Substitutions in a minibinder against a Marivirga four-helix bundle protein

The binder covers a helical surface of its target, a four-helix bundle protein from Marivirga, where small and hydrophobic side chains lie among polar and charged ones. The 93-residue minibinder meets this surface with its second and third helices. All structures here are computed, and outcomes reflect scoring of their interfaces rather than measurement.

Target sequence: MHKFQDLDIWKRGSDLGESVYNVSAHFPSEVKFGLTSQLRRSAVSIPSNISKGAGRNSNKEFNHILGMSLGSLAEVQTQIVLASKFKFITEKNKNQLVEEIEVLRRMMYSFHQKVFV

Starting binder sequence: MSKIARIIEQLKREVEELEREAARVRDRIYRSAAEFLIAHARFRIEFGEALERSGRATPEERAEMFQELSPVLLLVKLLRQALRELREEEAQQ

Predicted starting complex, target first:
């Protein structure tokens, strides 16, 4: 099973998505169709784009899809920082999620350099 | 000027301001988020410019590009506001 499920970046992206869903479940209902839905959509896009990229026949296409996954991760990081500013999550939860994001970002960047350099 | 070209120009201006503002913030987490979002925004700008230069984008491709750029522009603007407030807080430390 040499597939995207064996990729550490896919596993961590999926774990981050779960963490985002758990934390955002406590967001106020008035932001449900704004910040909450956008955050969850961005979080799901991370592992989804990794799995799409792993199915591509060329490294160029995989690199492009990986770049889109990194973009979704950047959106998640911004949304988490904003959510903390708005007091929707605690500083502890923000710091934990930011650490998960930074680890994943470094792994995705390292993966990109190894595969395409 | 097309709708895509207008949002790209606006995003370019907002990204330049975000970059200047982030450089003045001491909080590592906010600075890291800004730097990461800037890199993402520039990646999207390059795609949008390439699409416009091709002269061959379908209406569907244009709509998809606009839907991708609009959330990024909003996040850049919101993060800029958050950074301005943070700098005021840091100036009092």
């Amino acid at each position: 099973m040499h597939k995207f499920q064996d990729l550490d970046i896919w596993k961590r992206g999926s774990d981050l998505g779960e963490s985002v869903y758990n934390v955002s479940a406590h967001f106020p209902s008035e932001v449900k169709f704004g910040l909450t839905s956008q955050l969850r959509r961005s979080a799901v896009s991370i592992p989804s784009n990794i799995s799409k990229g792993a199915g591509r026949n060329s490294n160029k296409e995989f690199n492009h899809i990986l770049g889109m996954s990194l973009g979704s991760l950047a959106e998640v990081q911004t949304q988490i920082v904003l959510a903390s500013k708005f007091k929707f999550i605690t500083e502890k939860n923000k710091n934990q999620l930011v650490e998960e994001i930074e680890v994943l970002r470094r792994m995705m960047y390292s993966f990109h350099q190894k595969v395409f350099v | 000027m097309s709708k895509i070209a207008r949002i790209i120009e606006q995003l370019k201006r907002e990204v330049e301001e975000l970059e200047r503002e982030a450089a003045r913030v001491r909080d590592r987490i906010y600075r890291s988020a800004a730097e990461f979002l800037i890199a993402h925004a520039r990646f999207r700008i390059e795609f949008g410019e390439a699409l416009e230069r091709s002269g061959r984008a379908t209406p569907e491709e244009r709509a998809e590009m606009f839907q991708e750029l609009s959330p990024v522009l909003l996040l850049v603007k919101l993060l800029r506001q958050a950074l301005r407030e943070l700098r005021e807080e840091e100036a009092q430390q």

Each variant is made from, and compared with, the best design so far, called the template. Substituted positions always belong to the binder.

1. Y to E at position 30 and F to Q at position 47 replace helix 2 rings resting on target V81 and H64, respectively. The variant scores far below the template. E30 forms a salt bridge with target K94, while Q47 only grazes H64. The new charge pair apparently cannot replace the lost packing.

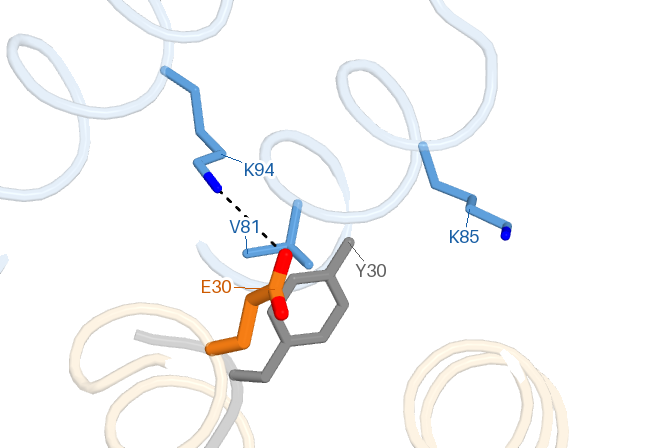
Y to E at position 30 near target V81, K85 and K94, with the old side chain gray, the new one orange and target residues blue. These views use one predicted model apiece and draw its polar contacts as dashes; a bond that most other predictions lack is treated as absent in the text.

2. Y to F at position 30, against target V81, accompanies E to Y at position 89, in helix 3, where glutamate pairs with target K85. The combination is computed to be unfavorable. F30 packs against both V81 and K85, but Y89 finds no steady partner. Losing either the salt bridge or the Y30 hydroxyl may be responsible.

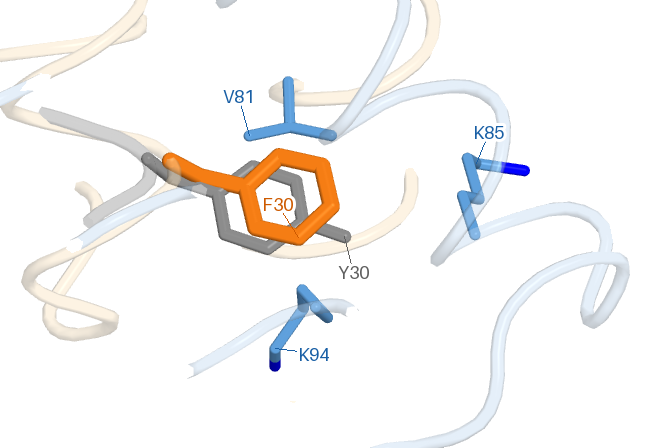
Y to F at position 30, with target V81, K85 and K94.

3. R to N at position 28 and E to A at position 85 alter the salt-bridge partners of target E102 and K85. This variant scores below the template. Neither shorter, neutral residue keeps its bridge, suggesting that complementary charge helps at one or both sites.

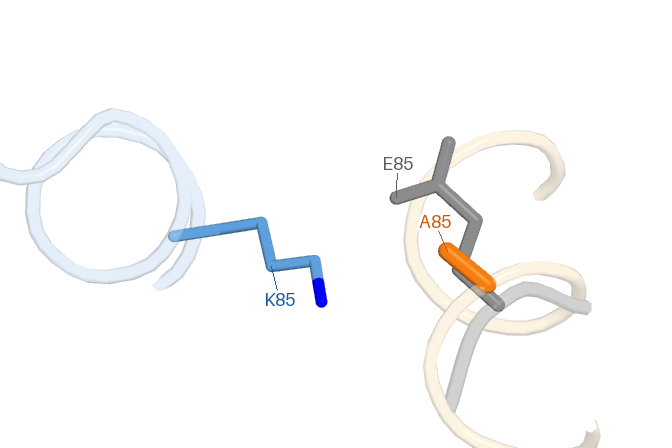
E to A at position 85, beside target K85.

4. Helix 2 receives F to W at position 36 and H to S at position 40. F36 touches target L70, L73, A74, Q77 and R105; H40 covers target G71, A74 and E75, hydrogen-bonding to the last. The computed effect is strongly unfavorable. W36 retains only A74 and R105, and S40 keeps G71 and the hydrogen bond. Thinner central packing probably outweighs contacts gained elsewhere.

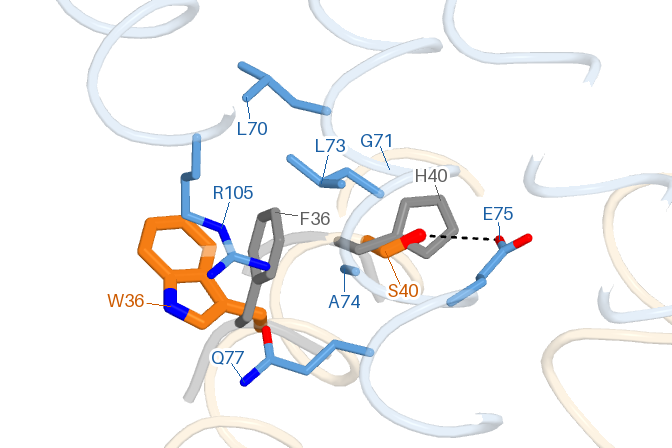
F to W at position 36 and H to S at position 40, with target G71, A74, E75 and R105.

5. I to L at position 29 and Y to M at position 30 change residues lying against target V98 and V81. The pair scores below the template. Both contacts persist and L29 adds target V81 and K94, but binder R28 loses its bridge to target E102, a possible cause.

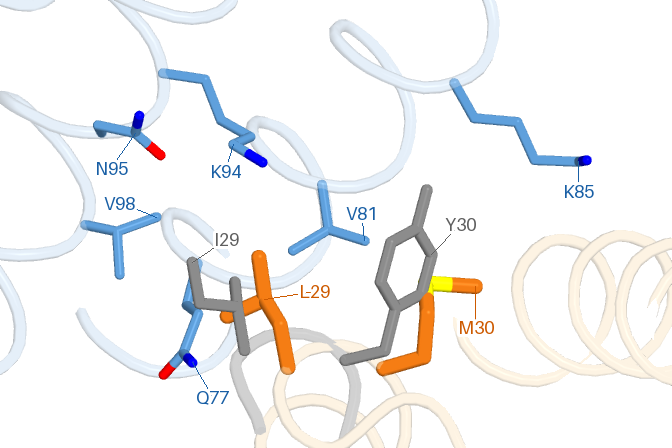
I to L at position 29 and Y to M at position 30, with target V81, K94 and V98.

6. R to Y at position 44, which grazes target M68, joins L to T at position 75, where helix 3 packs against target E75, T78 and Q79. The result falls far below the template. The binder cannot be placed reliably, so no contacts explain the drop.

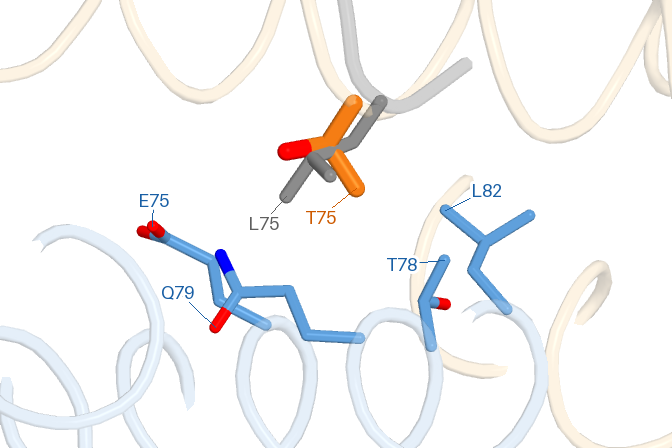
L to T at position 75, with target E75, T78, Q79 and L82.

7. F to Y at position 36 adds a hydroxyl near target L73 and A74, and L to R at position 75 puts a charge where leucine meets target T78. Together they are computed to be highly unfavorable. The binding geometry is uncertain, although burying a long, charged side chain could be costly.

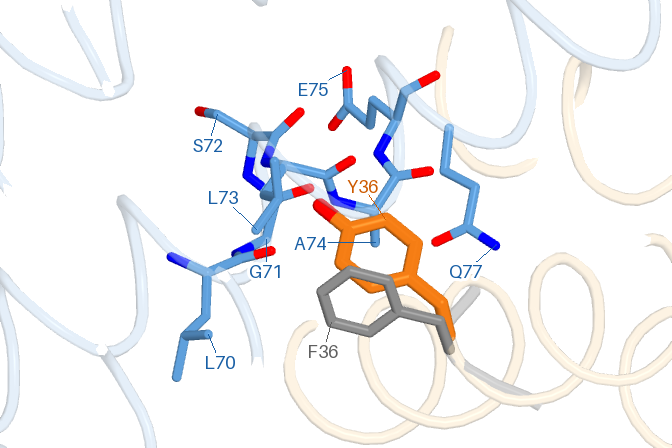
F to Y at position 36, overlaid on the template's pose, with target L70, L73, A74 and Q77.

8. L to R at position 37 and L to T at position 75 replace two leucines touching target T78. The variant scores far below the template and has no dependable pose. All three variants with this problem alter L75, hinting that its packing matters, though none changes it alone.

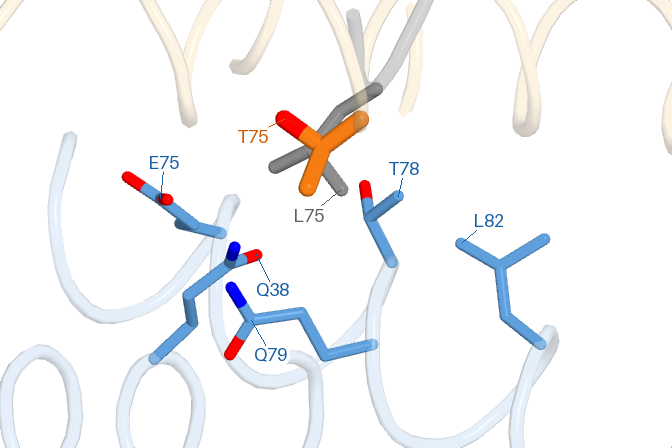
L to T at position 75, with target Q38, E75, T78 and Q79.

9. F to Q at position 36 removes the ring from the patch around target A74, and P to Y at position 71 replaces a helix 3 residue lacking steady contact. The variant scores above the template and replaces it. Q36 hydrogen-bonds to target R105, while Y71 lies against target Q38 and E75 and hydrogen-bonds to Q79. Binder F43 also gains target M68. Either substitution could supply the benefit.

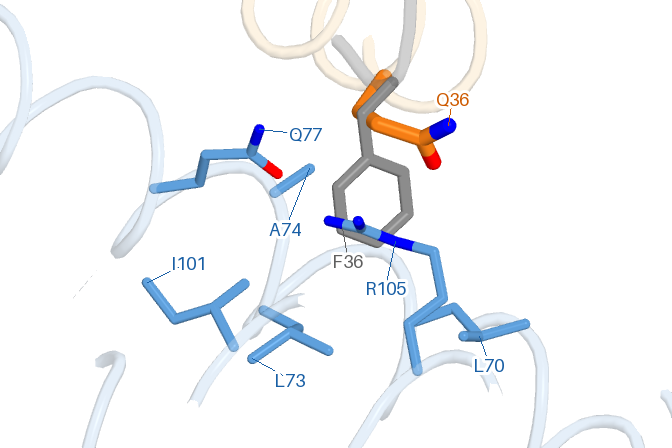
F to Q at position 36, with target L73, A74, Q77 and R105.

10. F to R at position 43 changes the ring on target M68, and L to A at position 78 shortens a contact with target L35 and L82. The result is about level with the template, which is retained. R43 merely brushes target L70 and G71, but A78 still reaches L82 and binder H40 regains target A74, perhaps compensating.

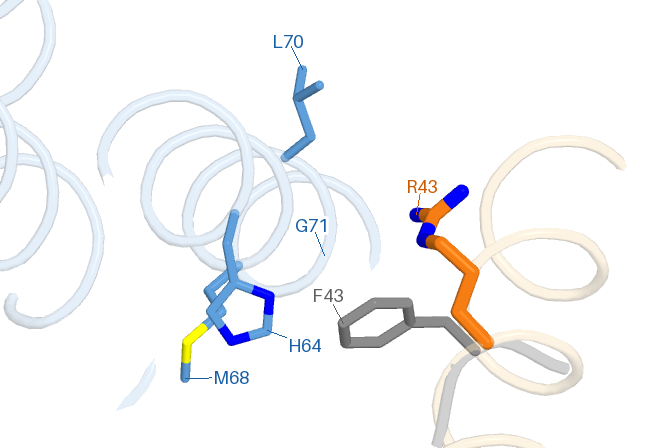
F to R at position 43, with target H64, M68, L70 and G71.

11. S to N at position 32 alters a hydrogen-bond partner of target Q77, and F to D at position 47 replaces the ring on target H64. Computed to be favorable, both enter the template. N32 keeps the Q77 bond, D47 hydrogen-bonds to H64, and binder F43 gains target H64 and G67. A short polar partner may suit the histidine, although N32 could also contribute.

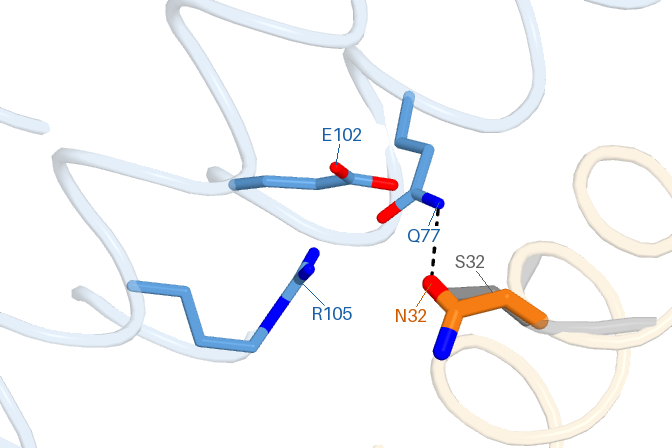
S to N at position 32, with target Q77, E102 and R105.

12. D to L at position 47, the partner of target H64, comes with L to Y at position 86, which skims target K85. The variant scores below the template. L47 touches H64 without hydrogen bonding and Y86 remains marginal, so the lost bond is the likelier cause.

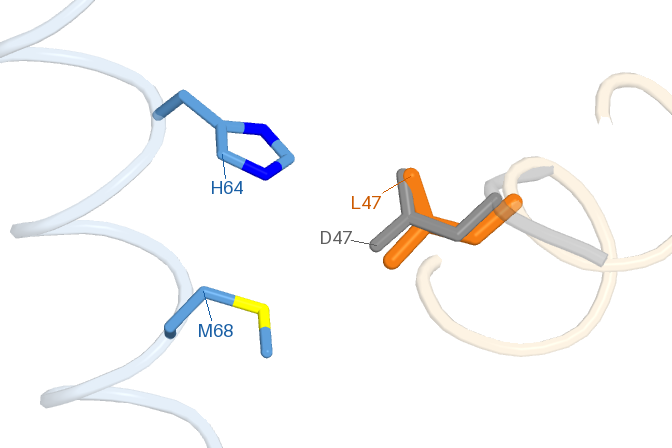
D to L at position 47, with target H64 and M68.

13. H to Y at position 40 and E to Q at position 89 replace residues that hydrogen-bond to target E75 and pair with target K85, respectively. The computed effect is unfavorable. Y40 still covers target G71 and E75 but makes no hydrogen bond, and Q89 scarcely reaches K85. Either polar loss could matter.

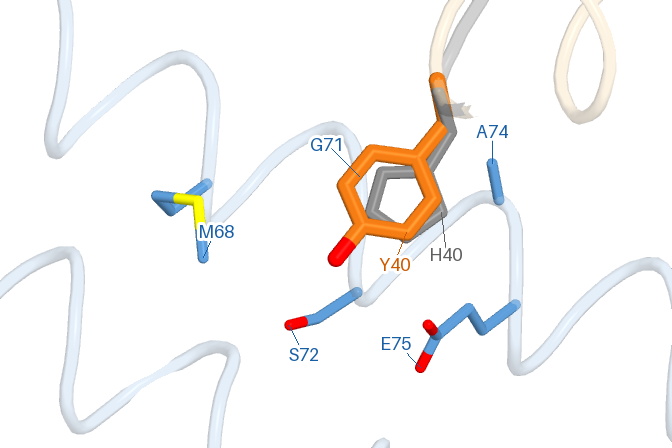
H to Y at position 40, with target G71, A74 and E75.

14. Y to Q at position 71 removes the ring contacting target Q38, E75 and Q79, while L to V at position 79 shortens a side chain on target T78. This pair scores far below the template. Q71 hydrogen-bonds to target R41 and E75, but V79 hardly reaches T78, and binder L37 loses it too. Looser packing around that threonine is a plausible cause.

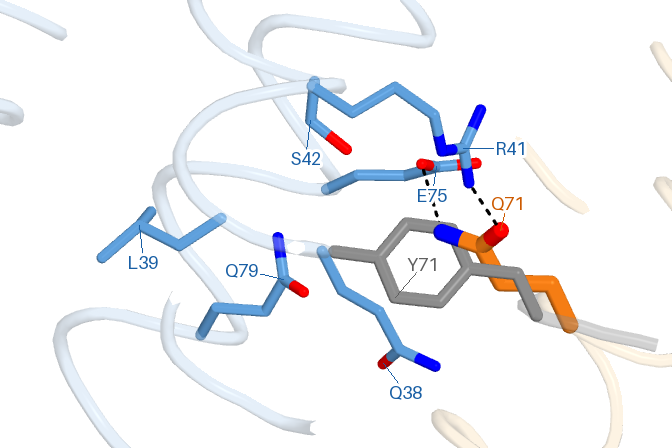
Y to Q at position 71, with target Q38, R41, E75 and Q79.

15. I to L at position 29, on target V98, is combined with L to S at position 75, on target E75, T78 and Q79. The variant is computed to be strongly unfavorable. S75 trades its packing for a hydrogen bond to E75, probably a poor exchange. As in variant 5, L29 broadens its contacts while binder R28 loses target E102.

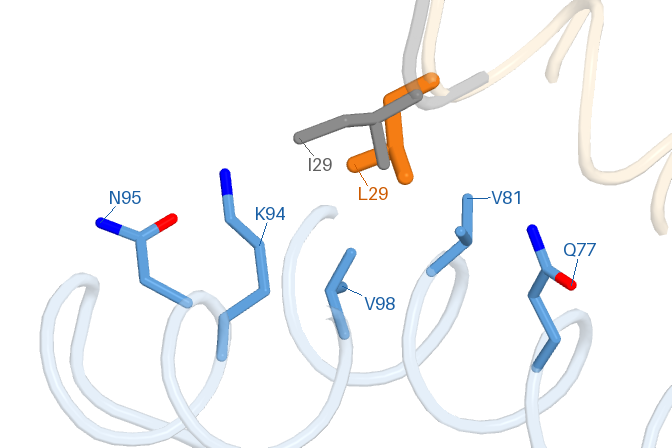
I to L at position 29, with target V81, K94 and V98.

16. Y to Q at position 71, facing target Q38, E75 and Q79, is paired with L to Q at position 78, against target L82. The variant scores above the template and is carried forward. Q71 makes only glancing contact, Q78 keeps L82, and binder Q36 gains target A74. Binder E68 no longer lies near the like-charged target E75, but that also holds in variants 14 and 15, so the contacts leave the gain largely unexplained. The contrast does implicate V79 in variant 14.

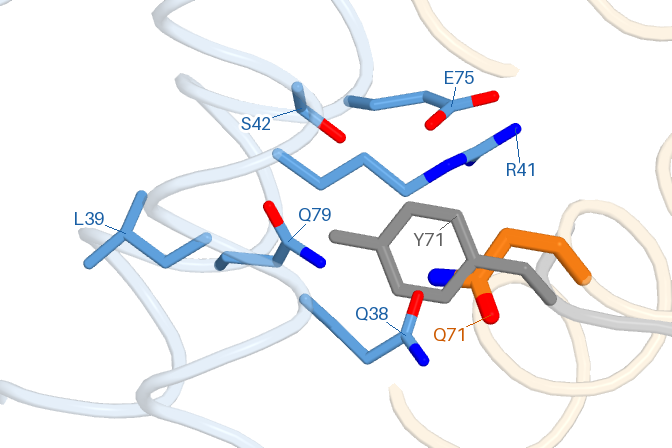
Y to Q at position 71, beside target Q38, E75 and Q79.

17. H to S at position 40 and D to E at position 47 change the hydrogen-bond partners of target E75 and H64. The result is below the template. E47 preserves the H64 contacts, whereas S40 bonds to the backbone of target G71 and leaves E75. Binder R44 bridges to E75, as in variant 4, but seemingly cannot stand in for histidine.

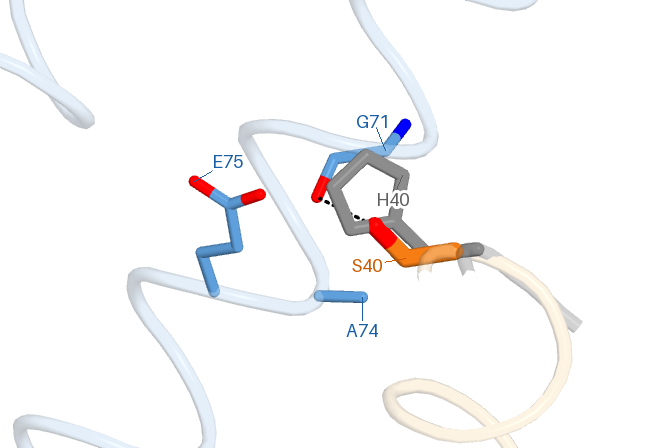
H to S at position 40, with target G71, A74 and E75.

18. R to L at position 28 replaces the charged partner of target E102, and A to G at position 82 removes a methyl group touching target K85. The combination is computed to be unfavorable. L28 has no steady contact, G82 has little, and binder L75 and Q78 lose target T78 and L82. These losses probably outweigh new contacts with target V81, and glycine may also loosen helix 3.

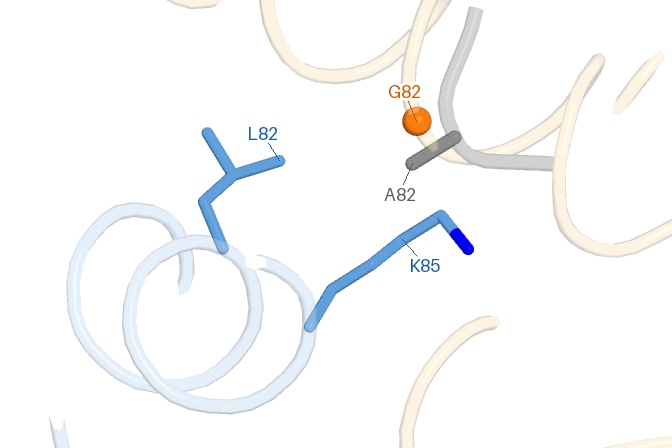
A to G at position 82, with target L82 and K85.

Variant 16 is the best design overall, scoring far above the start with a confidently predicted interface. It carries S to N at position 32, F to Q at 36, F to D at 47, P to Q at 71 and L to Q at 78.

Final binder sequence: MSKIARIIEQLKREVEELEREAARVRDRIYRNAAEQLIAHARFRIEDGEALERSGRATPEERAEMFQELSQVLLLVKQLRQALRELREEEAQQ

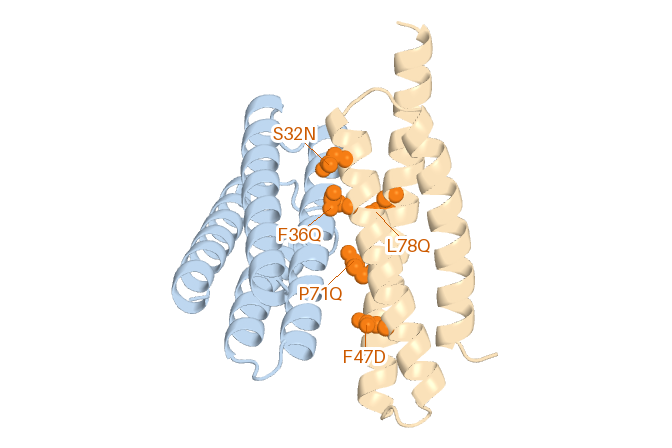
The final complex, with the target pale blue, the binder pale orange and side chains that differ from the start as orange spheres.

Because substitutions come in pairs, preferences at single positions are inferences. The predictions favor leucines at binder positions 37, 75 and 79 around target T78, flanked by Y30 on target V81 and A82 on target K85. Along helix 2 they favor hydrogen-bonding side chains of suitable length: binder N32, Q36, H40 and D47 for target Q77, R105, E75 and H64, respectively. They also favor opposite charges at the edge, with R28 facing target E102 and glutamate facing target K85, while binder positions 71 and 78 accept glutamine. The changes to avoid, by these predictions, are shortening or charging the leucines around T78, replacing H40 with serine or tyrosine, and neutralizing the salt-bridging residues.